# Mutating an antibody Fv against the UvrC GIY-YIG domain

The surface this antibody covers runs from a pair of helices and their connecting loop to the edge of a β-strand, mixing hydrophobic and charged side chains with exposed backbone. It belongs to the GIY-YIG domain of UvrABC system protein C from Salinispora tropica.

Target sequence: ESPGVYRFRDGTGRVIYVGKARNLRNRLNSYFADPVNLHQRTRQMVFTAESVDWISVATEVEALQQEFTEIKQYDPRFNV

Starting Fv: VH: EVTLKESGPALVKPTQTLTLTCTFSGFSTPNSVYGIGWIRQPPGKALEWLANIWFDIGEIYNPSLKNRLTISKDTSKNQVVLTMTNMDPVDTATYYCARMRIYIFDVWGQGTMVTVSS VL: DIQMTQSPSSLSASVGDRVTITCLASEDISNWLAWYQQKPGKAPKLLIYAADKLQSGVPSRFSGSGSGTDYTLTISSLQPEDFATYYCQQYFSYPFTFGGGTKVEIK

Numbering is sequential along each chain. Every structure described here, and every gain, loss or tie in binding, is a computed estimate rather than a measurement. Each design is built on the best one so far, which we call the template.

## Heavy-chain I57T

Heavy-chain Ile57, in CDR-H2, rests against target Asn29 and Phe32. Carrying I57T, the modelled complex appears less stable than the template, so isoleucine stays. Threonine keeps both neighbours and adds target Leu28, but heavy-chain Arg101 loses its salt bridge to target Glu50. That loss may contribute, as may the smaller, more polar side chain.

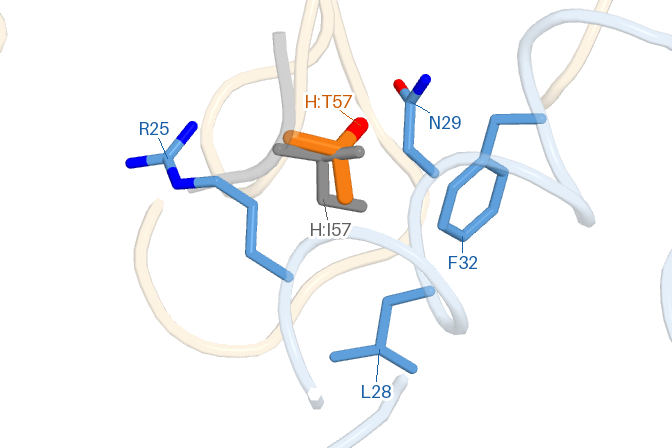
Heavy-chain I57T, with the old side chain gray, the new one orange, and target Arg25, Leu28, Asn29 and Phe32 blue. In every panel, a dashed line is a polar contact in that particular model; only those that persist from model to model count as bonds in the text.

## Heavy-chain Y103M

Heavy-chain Tyr103, in CDR-H3, lies against target Phe32 and Pro35 and hydrogen-bonds to the backbone of target Tyr31. Y103M is predicted to reduce affinity and is dropped. Methionine yields no reliable pose, so we can only infer that a flexible chain is a poor substitute for a flat ring here.

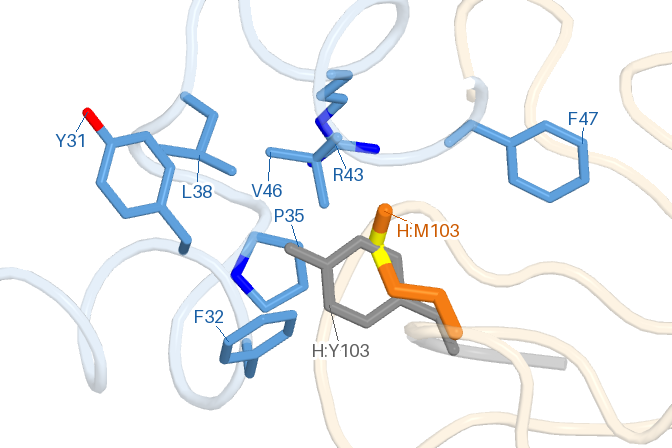
Heavy-chain Y103M among target residues including Tyr31, Phe32, Pro35 and Val46.

## Heavy-chain I60F

Heavy-chain Ile60, in CDR-H2, touches only target Ala33. In the prediction, I60F seems strongly favorable to binding, and this design becomes the template.

The ring reaches target Phe32 as well as Ala33, and the pose shifts. Along the target strand, heavy-chain Asn31 moves its backbone hydrogen bond from Val52 to Trp54, while heavy-chain Val33 now pairs with target Val52. Both the aromatic contact and the extra backbone pairing plausibly contribute.

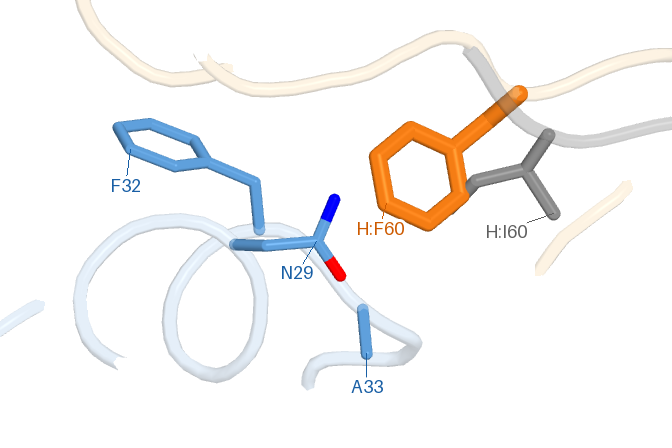
Heavy-chain I60F beside target Asn29, Phe32 and Ala33.

## Light-chain W32I

Light-chain Trp32, in CDR-L1, spans target Pro35, Arg43, Val46 and Phe47. The W32I variant is predicted to bind far worse, and tryptophan is retained. The new pose is too uncertain to interpret, but isoleucine is probably too small to cover this broad, largely hydrophobic patch.

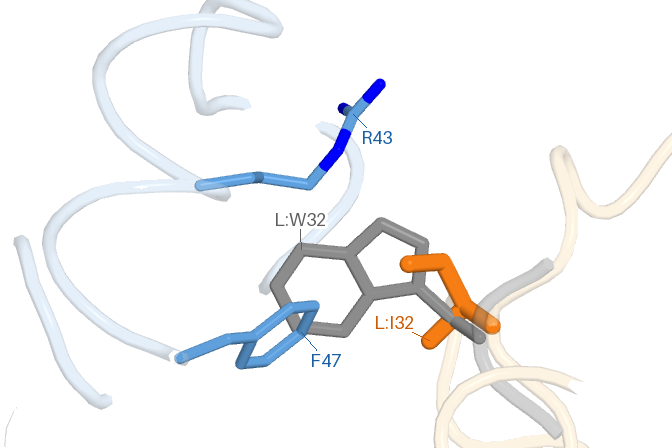
Light-chain W32I near target Arg43 and Phe47, with the old binder laid onto the new pose.

## Light-chain S93H

Light-chain Ser93, in CDR-L3, sits against target Val36. S93H produces much looser predicted binding, leaving the template unchanged.

Histidine keeps that contact and both touches and hydrogen-bonds to target Asp34, so the local contacts do not explain the loss. Farther away, heavy-chain Asn31 and Val33 give up the strand pairing that came with I60F, which may outweigh the new bond.

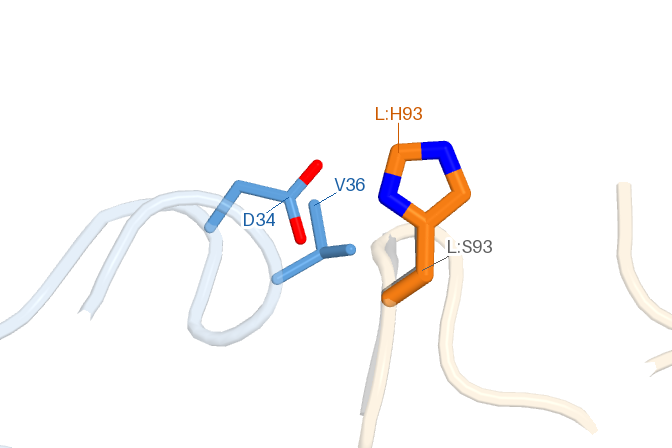
Light-chain S93H beside target Asp34 and Val36, with the old binder superposed on the new pose.

## Heavy-chain I57Q

Heavy-chain Ile57 now contacts target Leu28 and Asn29, its backbone hydrogen-bonding to the latter. With I57Q, the computed complex appears far less stable than the template, and the mutation is discarded. Glutamine lies against target Asn29 and Phe32, the pose shifts, and the strand pairing slips back to its starting arrangement. A long polar side chain may seat this loop poorly on the helix.

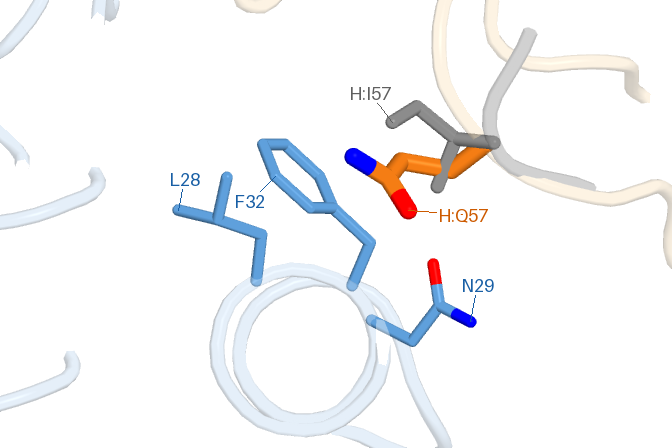
Heavy-chain I57Q near target Leu28, Asn29 and Phe32, with the old binder laid onto the new pose.

## Heavy-chain I57L

Here an isomer replaces heavy-chain Ile57, the neighbour of target Leu28 and Asn29. I57L is predicted to reduce affinity sharply, so isoleucine remains. No dependable pose emerges. Taken with threonine and glutamine, this suggests that the site needs hydrophobic bulk and β-branching together: leucine offers only the first, threonine only the second.

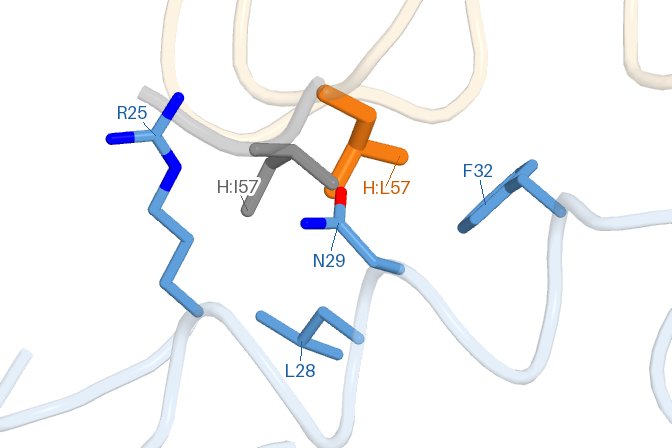
Heavy-chain I57L with target Arg25, Leu28, Asn29 and Phe32.

## Heavy-chain F60Y + Y103F + light-chain K53R + S93H

Heavy-chain Phe60 covers target Phe32 and Ala33. Heavy-chain Tyr103 touches target Phe32, Pro35 and Val46 and bonds to the target backbone at Tyr31 and Ala33. Light-chain Lys53, in CDR-L2, has no steady partner, and light-chain Ser93 meets target Val36. Together, the four mutations seem favorable to predicted binding, and all enter the template.

Heavy-chain Tyr60 keeps its packing and adds hydrogen bonds to the backbone and side chain of target Asn29. Heavy-chain Phe103 keeps the ring contacts without the hydrogen bonds. Light-chain Arg53 only grazes target Thr48, while light-chain His93 again bonds to target Asp34, now with the strand pairing intact. No single mutation can take the credit, though the result suggests that the effect of S93H depends on its background.

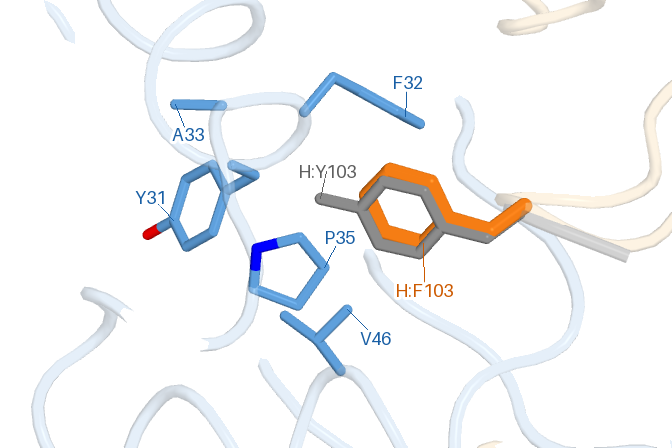
Heavy-chain Y103F with target Tyr31, Phe32, Ala33, Pro35 and Val46.

## Heavy-chain P30A

Heavy-chain Pro30, in CDR-H1, makes no lasting contact with the target. The P30A variant is expected to bind worse and is set aside. Alanine makes none either, but neighbouring heavy-chain Asn31 loses packing and a hydrogen bond with target Trp54. Proline's rigidity may help hold the loop against the strand.

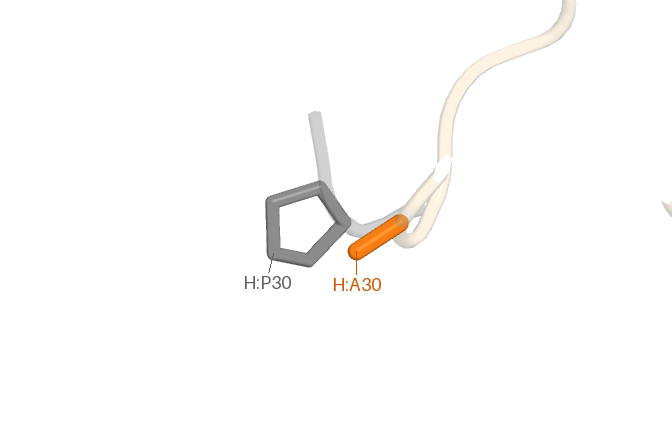
Heavy-chain P30A, with no target residue close enough to draw.

## Light-chain S30Y

Light-chain Ser30, in CDR-L1, just brushes target Phe47. S30Y produces roughly equivalent predicted binding, and the template keeps serine. Tyrosine only skims target Arg43 and Phe47, probably because this rim position offers little chance to bury a ring.

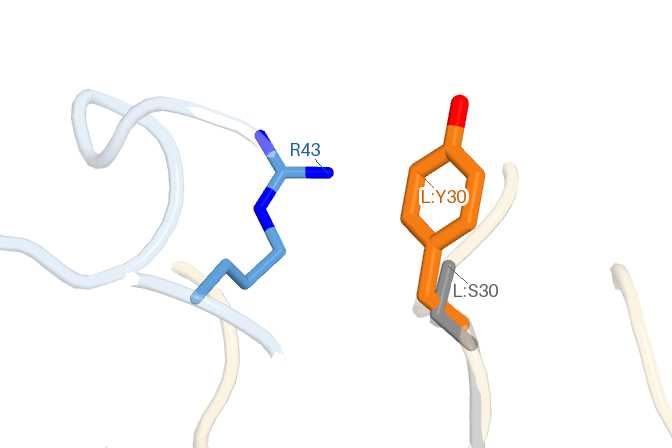
Light-chain S30Y near target Arg43.

## Heavy-chain W54F

Heavy-chain Trp54, in CDR-H2, leans on target Phe32. Carrying W54F, the modelled complex appears about as stable as the template, which stays as it is. Phenylalanine makes the same contact, so a single ring seems sufficient.

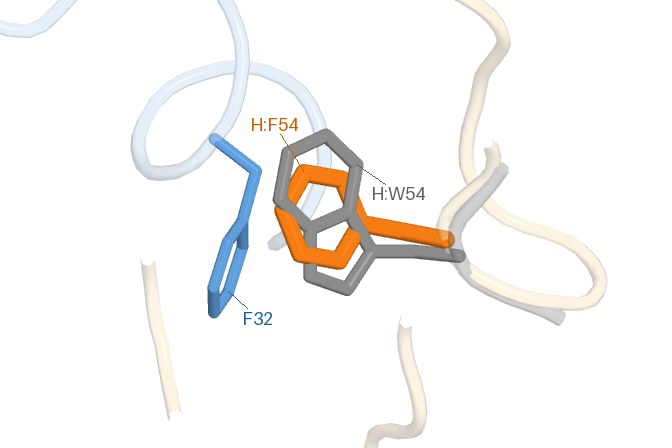
Heavy-chain W54F beside target Phe32.

## Heavy-chain V33L

Heavy-chain Val33, in CDR-H1, touches target Phe32 and Val52 and pairs with the latter's backbone. V33L is predicted to leave affinity about the same and is not carried forward. Leucine keeps all these contacts, as one might expect where the hydrogen bond uses only main-chain atoms and the side chain stays aliphatic.

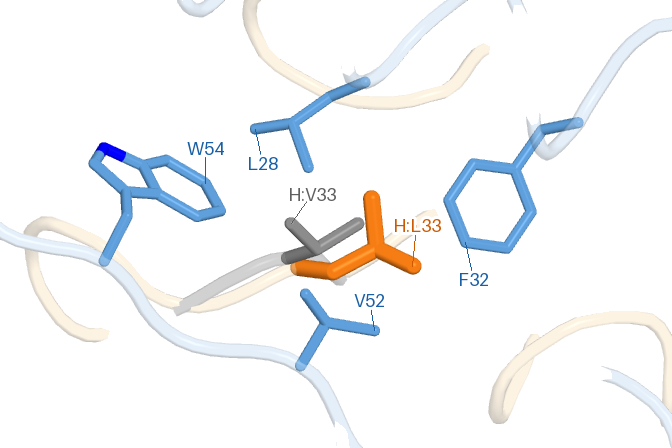
Heavy-chain V33L among target Leu28, Phe32, Val52 and Trp54.

## Heavy-chain W54Y

This design puts tyrosine in place of heavy-chain Trp54, which contacts target Phe32. In the model, W54Y seems unfavorable to binding, so tryptophan stays. The ring still meets target Phe32, and the contacts give no clear explanation. Since phenylalanine is tolerated, the cost may come from partly burying a hydroxyl without a partner.

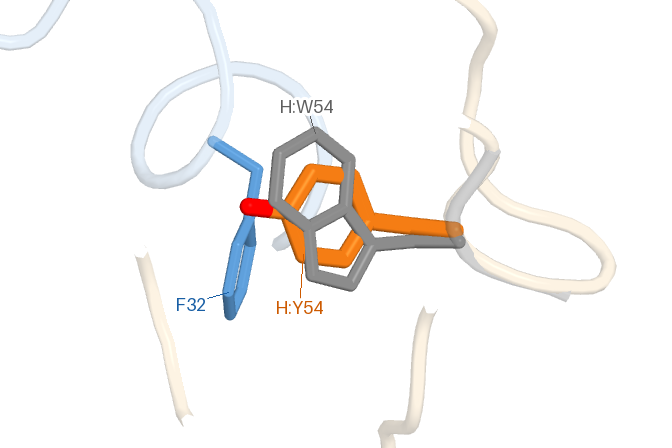
Heavy-chain W54Y beside target Phe32.

## Light-chain Y94R

Light-chain Tyr94, in CDR-L3, hydrogen-bonds to the backbone of target Phe32 and holds target Asp34 through packing and its own backbone. The Y94R variant is predicted to bind about as well, and tyrosine is retained. Arginine preserves these interactions and adds a bond to the backbone of target Ala33. Heavy-chain Tyr60, however, loses contact with target Phe32, perhaps cancelling the gain.

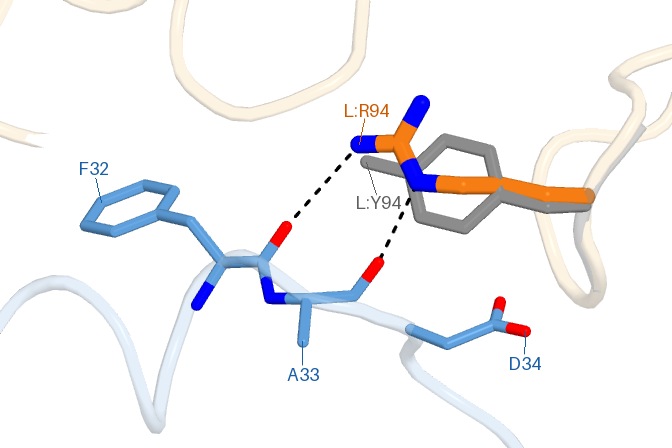
Light-chain Y94R with target Phe32, Ala33 and Asp34.

## Heavy-chain M100L

Heavy-chain Met100, in CDR-H3, has no persistent target contact. M100L produces tighter predicted binding and joins the template. Leucine also stays off the target, and the only added contact is between light-chain Tyr94 and target Ala33. That hardly explains the gain, though leucine may support the binding loops from within.

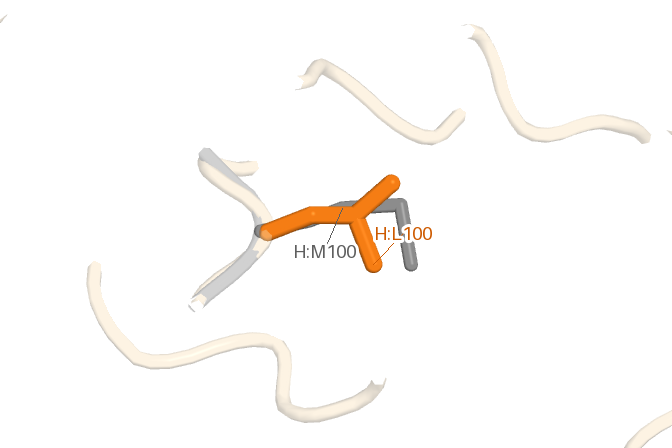
Heavy-chain M100L, with no target residue close enough to draw.

## What this surface asks of a binder

The best design carries heavy-chain I60Y + M100L + Y103F and light-chain K53R + S93H, and is predicted to bind far better than the starting Fv.

Final Fv: VH: EVTLKESGPALVKPTQTLTLTCTFSGFSTPNSVYGIGWIRQPPGKALEWLANIWFDIGEYYNPSLKNRLTISKDTSKNQVVLTMTNMDPVDTATYYCARLRIFIFDVWGQGTMVTVSS VL: DIQMTQSPSSLSASVGDRVTITCLASEDISNWLAWYQQKPGKAPKLLIYAADRLQSGVPSRFSGSGSGTDYTLTISSLQPEDFATYYCQQYFHYPFTFGGGTKVEIK

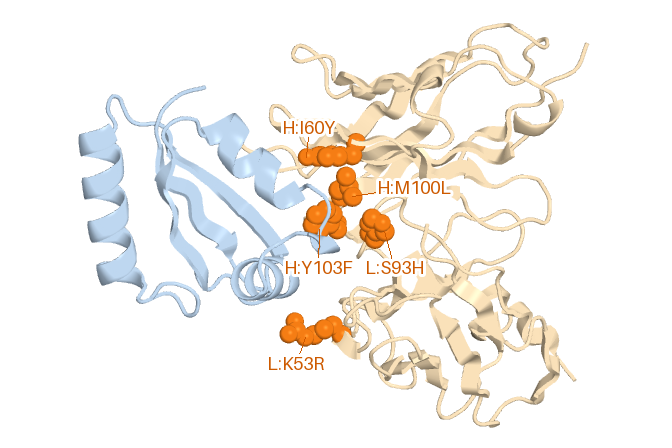
The whole final complex, with the target pale blue, the binder pale orange and side chains that differ from the start as orange spheres.

The predictions favor aromatic rings around target Phe32, at heavy-chain positions 54, 60 and 103. A ring at 60 gives the clearest single gain, while 54 accepts tryptophan or phenylalanine. They also favor the broad light-chain Trp32 over target Pro35, Arg43, Val46 and Phe47, and heavy-chain Ile57 against target Leu28 and Asn29.

Polar contacts border this core. Heavy-chain Asn31 and Val33 pair with the target strand, heavy-chain Arg101 forms a salt bridge with target Glu50, and light-chain residues 92 to 94 bond along the target from Phe32 to Val36. Behind the interface, the models prefer proline at heavy-chain 30 and leucine at heavy-chain 100.

The predictions argue against trading the rings at heavy-chain 103 or light-chain 32 for nonaromatic side chains, replacing heavy-chain Ile57, or placing tyrosine at heavy-chain 54. They also suggest that a new local hydrogen bond is worth little if the strand pairing slips as it forms.